A nanobody against dephospho-CoA kinase

The surface this nanobody covers on dephospho-CoA kinase from Crocinitomicaceae is made of helices, strands and connecting loops. It mixes hydrophobic side chains with charged ones, mostly acidic.

Target sequence: MLKIGLTGGIGSGKSIIGKVLTIMGYPVFNSDDNAKLLMTESNDVKNEIKNVFGEEAYIDNQLNRSFLANKIFKNSAYKEQLNAIVHPAVRKAFHKWSKEQDASIIFNEAAILFETGRYTDFDYTILVTAPEEVRINRVIIRDGSNVQAVKDRINNQWPDEKKADLASYIITNDDSSLVTQQIEVILAEVKRADNQRKHN

Starting nanobody sequence: QVQLQESGGGLVQPGGSLRLSCAASGSLIAFKTMGWYRQAPGKQREQVATINRLGKTKYADSVKGRFTISRDNAKNTVYLQMNSLKPEDTAVYYCNAEQSSRRGGSEESWGQGTQVTVSS

The predicted pose of the binder on its target:
């Protein structure tokens, strides 16, 4: 079983690639969705969050998002502490989910992959890219934000150039390139590379 | 097992031009970086030019403005256009490719080289 990390910055269209892979019949685990689920539904995760952030992290058994966001804004060390709770839980959930799959290739879709060094947990990685102008326009339409607010959000992430130095493969999602064809070429190459590894 | 085959070398007069080609046995999408290196007799191999899959290029100072690297993914080929050639450009030119391996690793492949001789 090959495990492929799928990532992309804000406005890249990573989620569209994940949906296309699902339609093609590949299992896709969404790490961002599972992180949210675990923070809401896992007693172990909730207890660890309460131990670090206090009982105010939850109101009526629901995650107090504004409280956590404010704590992290005031002290960035809290972001690292939250990630130290959530990331191992998501990894465990992914591992369990992967054992339930009857497939030769599975995907893990995550917003942050290279920034955390977790790309080495996967056999291969795919970075979904788009030109900055395209990404900005998509986020404006989606969120109703202004140009500068979107640029600030992009600038808080690693640039695509830095991620591209680490990624195994790149998909360009620029509205003029066929993403399905790029996926097919990448998957053919992944299968070829895996066959060579098995013979060695 | 990826094979790189150089072509386009030969004998040329100073001031002349040559275009080197490097054909890969697999898809160029597998390669993070491709490039050209050269080795003159009695000297160490040196980097001449590289291109990554985003199209970013790097050149040795000795060739800037005279050499141009490009890639054609449809033909699985990387080119080195060499203009205004000088006798000091005489060397064996090698194609190099860096590809991803599992879990964030990488591997290099080298061609067998093509001779470029600049002489009057």
């Amino acid at each position: 079983m090959l495990k492929i990390g799928l990532t992309g910055g804000i406005g890249s269209g990573k989620s569209i690639i994940g949906k296309v892979l699902t339609i093609m019949g590949y299992p896709v685990f969404n790490s961002d969705d599972n992180a949210k689920l675990l923070m809401t539904e896992s007693n172990d995760v909730k207890n660890e969050i309460k131990n670090v952030f206090g009982e105010e992290a939850y109101i009526d058994n629901q995650l107090n998002r504004s409280f956590l966001a404010n704590k992290i804004f005031k002290n960035s060390a809290y972001k690292e502490q939250l990630n130290a709770i959530v990331h191992p839980a998501v990894r465990k959930a992914f591992h369990k989910w992967s054992k339930e799959q009857d497939a030769s290739i599975i995907f893990n879709e995550a917003a942050i992959l290279f920034e955390t060094g977790r790309y080495t947990d996967f056999d291969y990685t795919i970075l979904v890219t788009a030109p900055e102008e395209v990404r900005i326009n998509r986020v404006i339409i989606r969120d109703g934000s202004n140009v500068q607010a979107v640029k600030d959000r992009i600038n808080n992430q690693w640039p695509d150039e830095k991620k591209a130095d680490l990624a195994s493969y790149i998909i360009t999602n620029d509205d003029s390139s066929l993403v399905t064809q790029q996926i097919e070429v990448i998957l053919a190459e992944v299968k070829r590379a895996d066959n060579q590894r098995k013979h060695n | 097992q990826v094979q790189l085959q150089e072509s386009g070398g030969g004998l040329v007069q100073p001031g002349g031009s040559l275009r080197l080609s490097c054909a890969a046995s697999g898809s160029l999408i597998a390669f993070k970086t491709m490039g050209w290196y050269r080795q003159a007799p009695g000297k160490q191999r040196e980097q001449v030019a590289t291109i990554n899959r985003l199209g970013k290029t790097k050149y040795a100072d000795s060739v800037k403005g005279r050499f141009t690297i490009s890639r054609d993914n449809a033909k699985n080929t990387v080119y080195l256009q060499m203009n205004s050639l000088k006798p000091e450009d005489t060397a064996v030119y090698y194609c190099n490719a860096e590809q991803s391996s599992r879990r964030g690793g990488s591997e290099e492949s080298w061609g067998q080289g093509t001779q470029v001789t600049v002489s009057s």

All structures and outcomes here are computed, and none is a measurement. Numbering runs sequentially along each chain, without an antibody scheme. Each design is built on, and compared with, the best one so far, called the template.

1. What does p.Lys32Arg/p.Gly104Ser, in the binder's CDR1 and CDR3, do? Prediction: It is expected to reduce affinity greatly. Lys32 only grazes target Asp165, Leu166 and Ala167, as Gly104 does target Tyr119. The variant cannot be placed reliably on the target, so contacts cannot show which substitution is responsible. The starting nanobody remains the template.

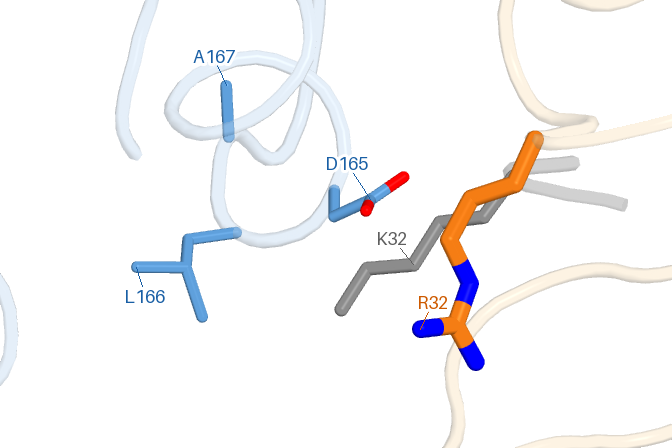
The p.Lys32Arg substitution, with the old side chain in gray, the new one in orange, and target Asp165, Leu166 and Ala167 in blue. Each close-up shows one of several predicted models, with close polar atoms joined by dashes; the text goes by what most predictions agree on, which may be fewer bonds.

2. How does p.Lys56Thr/p.Ser101Leu, in CDR2 and CDR3, fare? Prediction: It is predicted to strengthen binding and becomes the template. Lys56 hardly reaches target Glu161, whereas the shorter, hydroxyl-bearing Thr56 rests against it and forms a hydrogen bond. Binder Asn52 also gains a hydrogen bond to Glu161, and binder Leu54 meets target Asp160. Ser101 brushed target Asp123 and Tyr124, while Leu101 has no lasting contact. A closer CDR2 fit may explain the gain, though neither substitution is tested alone.

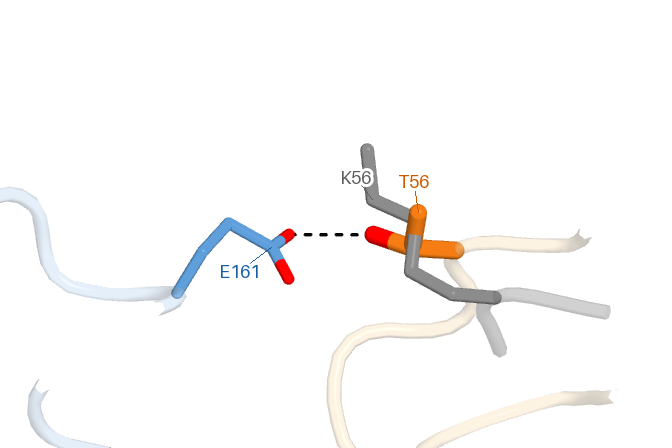
The p.Lys56Thr substitution with target Glu161.

3. What follows from p.Lys32Tyr/p.Arg103Asn, in CDR1 and CDR3? Prediction: The predicted effect is negative. In the template, Lys32 hydrogen-bonds to the backbone of target Asp165, and Arg103 to the backbone of target Thr120 and Asp123. Neither replacement holds a contact. The binder shifts, and its Phe31 takes over target Tyr169 and Val185 from its Ile29. Either lost attachment could be the cause.

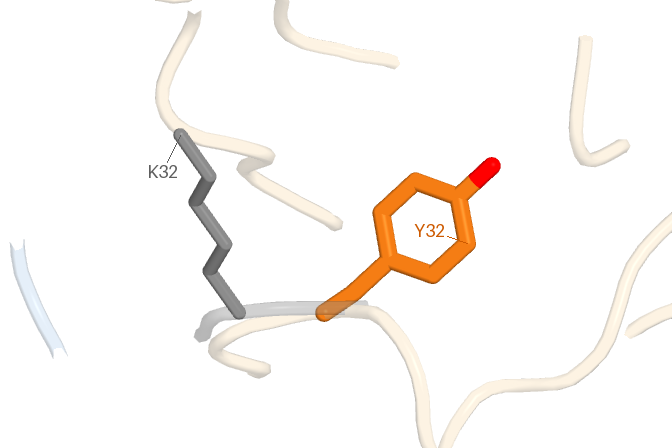
The p.Lys32Tyr substitution, with the old binder laid onto the new pose and no target residue near enough to draw.

4. And p.Arg53Asn/p.Ser100Pro, in CDR2 and CDR3? Prediction: This design is expected to be a stronger binder, and both substitutions are carried forward. Arg53 hydrogen-bonded to the target backbone at Ala164, Ala167 and Ser168, and Ser100 at Ala167. Those bonds go, but Asn53 still touches target Ile170, and the Pro100 ring lies against target Ser168 and Tyr169. CDR1 rearranges its contacts, with Ile29 leaving target Tyr169 and Glu189 and reaching Gln182. Better packing or a stiffer loop may outweigh the lost bonds.

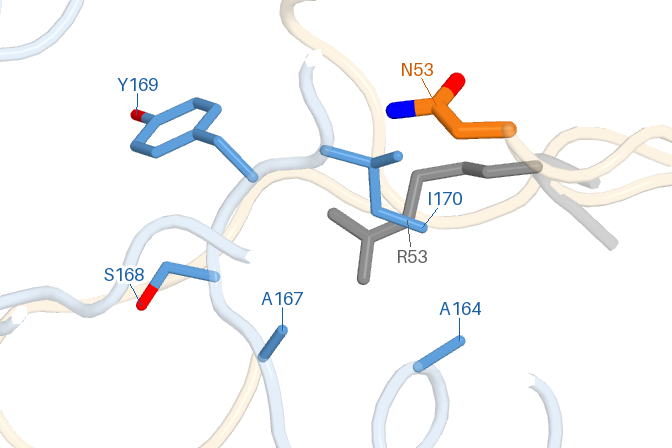
The p.Arg53Asn substitution with target Ala164, Ala167, Ser168, Tyr169 and Ile170.

5. What comes of the aromatic rings in p.Asn53Phe/p.Gln99Tyr? Prediction: Affinity is expected to stay about the same, so the template stands. Phe53 spreads beyond target Ile170 onto Ala164, Ala167 and Tyr169. In CDR3, however, Tyr99 loses the hydrogen bond that Gln99 made to target Glu189. A gain and a loss may cancel, or both may matter little.

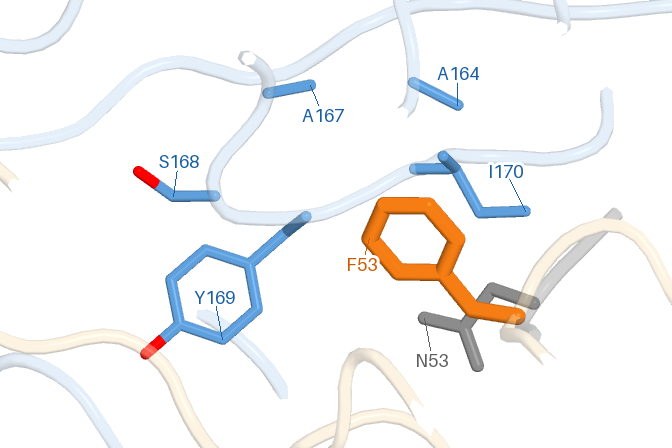
The p.Asn53Phe substitution with target Ala164, Ala167, Ser168, Tyr169 and Ile170.

6. What does p.Ala30Leu do in CDR1? Prediction: It is expected to enhance affinity, and it joins the template. Ala30 contacted only target Glu189, while leucine also reaches Tyr169 and Val185. Binder Ser27 loosens its contact with Val185, but covering this largely hydrophobic patch with a bigger nonpolar side chain probably more than compensates.

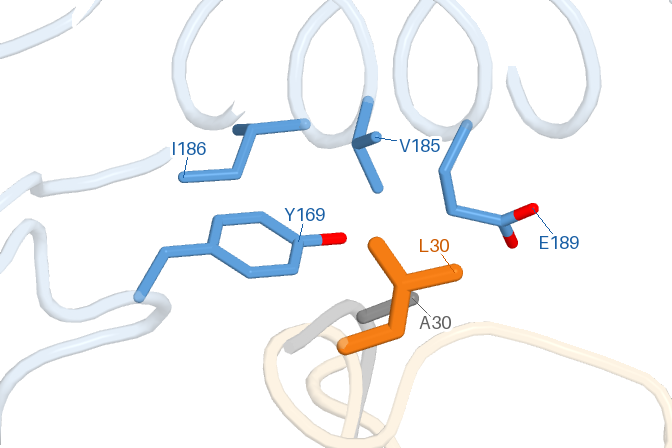
The p.Ala30Leu substitution with target Tyr169, Val185, Ile186 and Glu189.

7. How about p.Asn52Ser/p.Arg102Leu, in CDR2 and CDR3? Prediction: The predicted effect is neutral, and neither is kept. Position 52 has no stable contact before or after. Leu102 lies against target Asp123, Tyr124 and Arg197, as Arg102 did. It gives up a salt bridge to Asp123 but also removes a positive charge near Arg197, which may be an even trade.

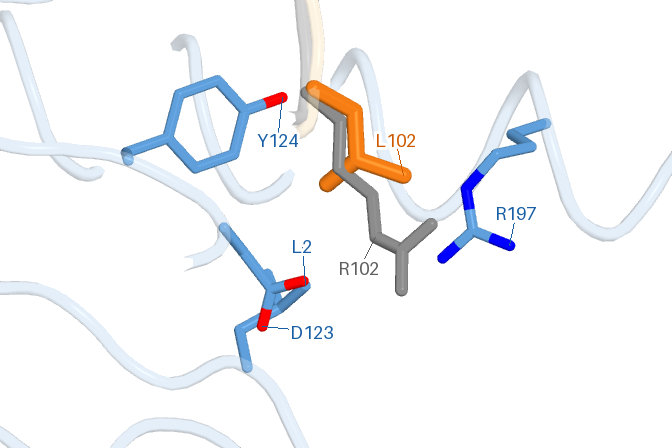
The p.Arg102Leu substitution with target Leu2, Asp123, Tyr124 and Arg197.

8. What happens when p.Ser27Asp puts an acid in CDR1? Prediction: Binding is expected to be essentially unchanged, and Ser27 stays. Asp27 settles against target Val185, which serine only skimmed, and binder Asn52 regains its hydrogen bond to target Glu161. A carboxylate presumably earns little from a hydrophobic neighbor.

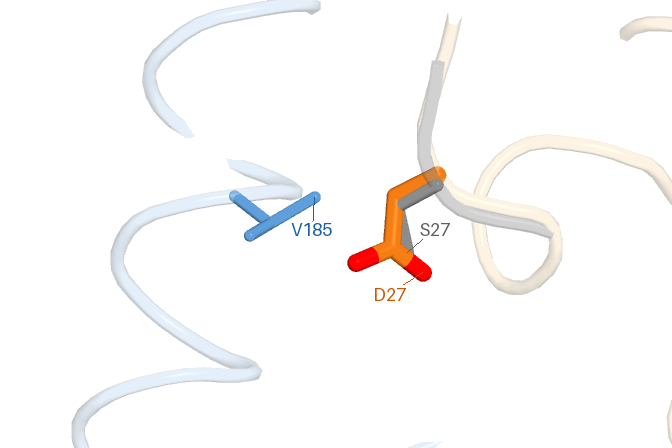
The p.Ser27Asp substitution with target Val185.

9. What is the effect of p.Lys32Trp alone? Prediction: It is predicted to weaken binding sharply. The Lys32 amine donates hydrogen bonds to the backbone of target Asp165 and Ala167, whereas tryptophan finds no stable partner. The binder moves, its Ile29 and Leu30 leave target Val185, and new bonds to target Glu189 and Gln196 do not make up the loss. The site appears to suit lysine's slim chain and compact charged tip.

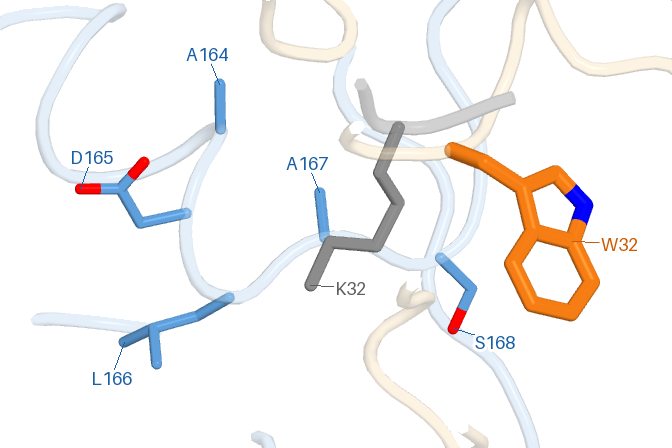
The p.Lys32Trp substitution with the target stretch from Ala164 to Ser168.

10. Where does p.Leu30Ile/p.Lys32Tyr lead? Prediction: The design is expected to be a much weaker binder. Ile30 loses leucine's hold on target Tyr169, Val185 and Glu189, and Tyr32 exchanges lysine's bonds to the target backbone for glancing contact with Glu189 and Arg192. The pose changes, as with the earlier aromatic residues at position 32, so isoleucine cannot be singled out.

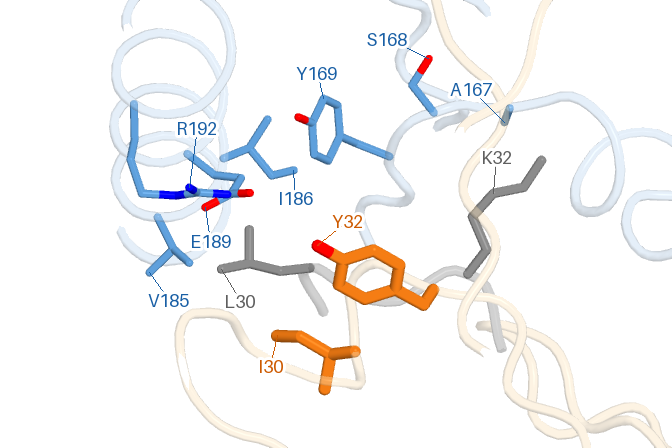
The p.Leu30Ile/p.Lys32Tyr pair, with target residues including Ala167, Tyr169, Val185, Glu189 and Arg192.

11. What about p.Leu30Glu/p.Leu54Phe, in CDR1 and CDR2? Prediction: The predicted effect is strongly negative. Glu30 keeps none of leucine's contacts, plausibly because its charge suits neither the hydrophobic patch nor target Glu189. Phe54 retains target Thr129, Asp160, Glu161 and Ala164 but loses Ile170. The binder is displaced, and its Lys32 no longer bonds to target Asp165. Either substitution may contribute.

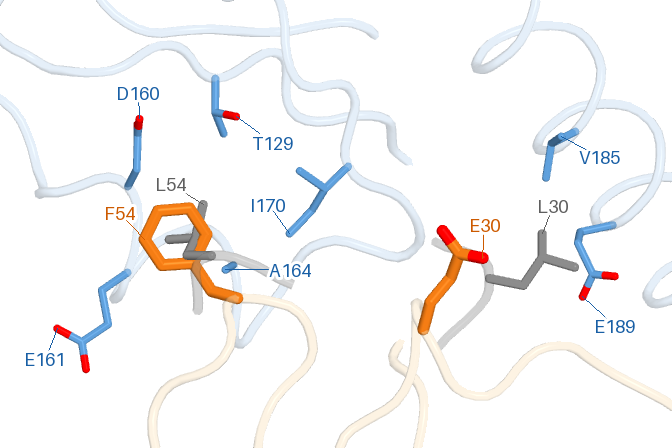
The p.Leu30Glu/p.Leu54Phe pair with target Thr129, Asp160, Glu161, Ala164, Ile170, Val185 and Glu189.

12. How does p.Leu30Pro/p.Arg103Asn compare with the template? Prediction: It is expected to reduce affinity substantially. Pro30 loses the patch that leucine covered. Asn103 hydrogen-bonds to the target backbone at Thr120, Phe122 and Asp123, but lacks arginine's salt bridge to Asp123. Lost packing, a CDR1 constrained by proline and the missing charge are all possible causes.

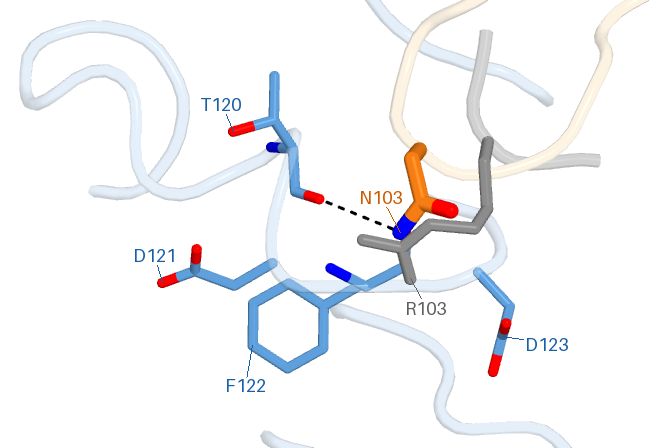
The p.Arg103Asn substitution with target Thr120, Asp121, Phe122 and Asp123.

13. What does the added methyl group of p.Ser27Thr bring? Prediction: It is predicted to weaken binding greatly. Ser27 lay at the edge of target Val185, while Thr27 leans on target Arg192. Binder Leu30 gains target Ile186, but binder Ile29 loses target Gln182 and Val185, and binder Arg103 fits less closely against target Asp123. The branched side chain may reposition CDR1, although the contacts do not fully explain so large an effect.

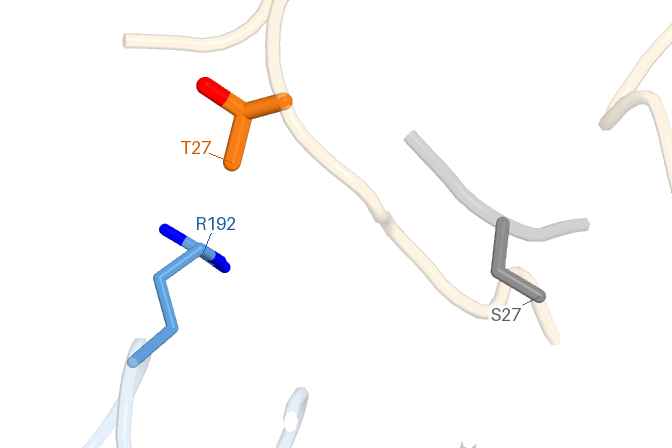
The p.Ser27Thr substitution with target Arg192, the old binder laid onto the new pose.

14. What results from the lysines of p.Thr56Lys/p.Arg103Lys? Prediction: Little change in affinity is expected, and the template is retained. Lys56 gives up threonine's contacts with target Glu161. Lys103 loses the bond to target Thr120 but preserves the backbone hydrogen bond and salt bridge with target Asp123. Thr56 thus seems dispensable here, despite arriving with the gain in design 2.

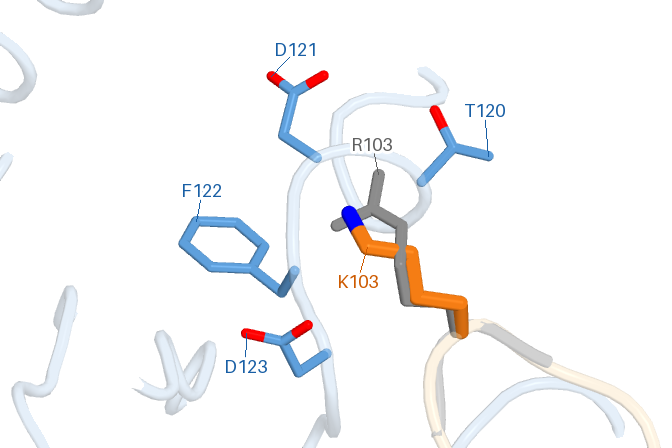
The p.Arg103Lys substitution with target Thr120, Asp121, Phe122 and Asp123.

15. How do the amides of p.Leu30Asn/p.Arg102Gln perform? Prediction: A far weaker binder is expected. Asn30 hydrogen-bonds with target Ile170 and Glu189 but leaves Val185, and binder Ile29 loses target Gln182 and Val185. Gln102 replaces arginine's salt bridge with hydrogen bonds to target Asp123 and Arg197. Since design 7 tolerated losing Arg102, the polar residue at position 30 is the likelier cause.

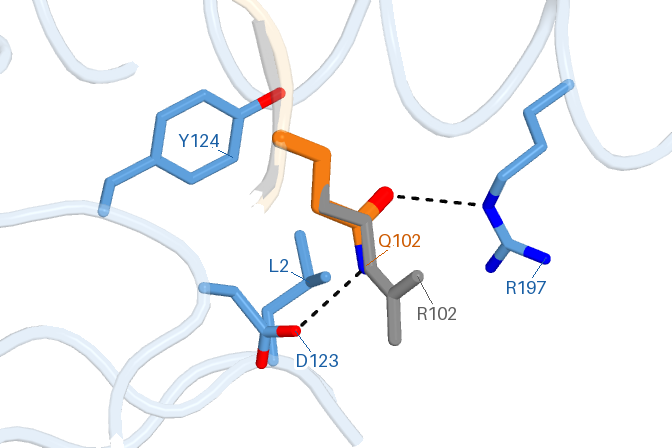
The p.Arg102Gln substitution with target Leu2, Asp123, Tyr124 and Arg197.

16. What does p.Arg103Lys do by itself? Prediction: Binding is predicted to remain similar, and Arg103 stays. Lysine keeps the backbone hydrogen bond and packing with target Asp123, but here lacks both the salt bridge and the bond to target Thr120. Neither of those interactions appears essential.

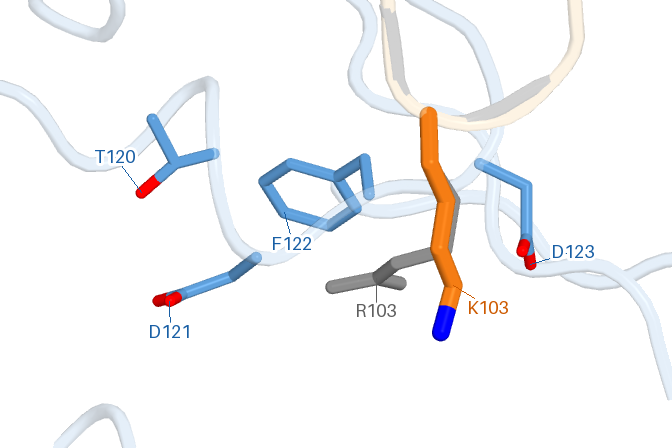
The p.Arg103Lys substitution beside the target stretch from Thr120 to Asp123.

The best overall is design 6, which carries p.Ala30Leu/p.Arg53Asn/p.Lys56Thr/p.Ser100Pro/p.Ser101Leu. Its interface is modelled with confidence, and it is expected to be a much stronger binder than the starting nanobody.

Final sequence: QVQLQESGGGLVQPGGSLRLSCAASGSLILFKTMGWYRQAPGKQREQVATINNLGTTKYADSVKGRFTISRDNAKNTVYLQMNSLKPEDTAVYYCNAEQPLRRGGSEESWGQGTQVTVSS

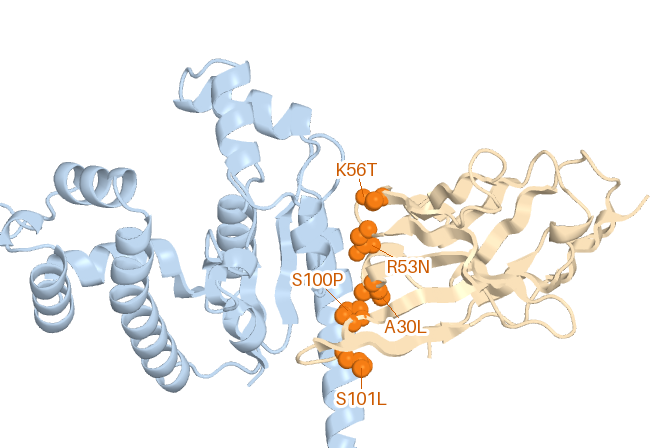
The whole final complex, with the target in pale blue, the binder in pale orange and the side chains that differ from the start as orange spheres.

What, then, does this target want? The predictions favor hydrophobic CDR1 side chains over target Tyr169, Val185 and Ile186, supplied by binder Ile29 and Leu30. Leucine at position 30 is the only gain traced to a single substitution. They also favor binder Lys32, donating hydrogen bonds to the target backbone at Asp165 and Ala167. Binder Leu54 and Pro100 add nonpolar packing around target Ile170 and Tyr169, though their separate contributions are untested.

There is more freedom elsewhere on the binder: serine or aspartate at 27, asparagine or phenylalanine at 53, threonine or lysine at 56, arginine or leucine at 102, and arginine or lysine at 103 all appear in designs of similar predicted affinity. The predictions argue directly against tryptophan at 32 and threonine at 27. With less certainty, because each came with another substitution, they also disfavor arginine or tyrosine at 32, phenylalanine at 54, asparagine at 103, and isoleucine, proline or a polar side chain at 30.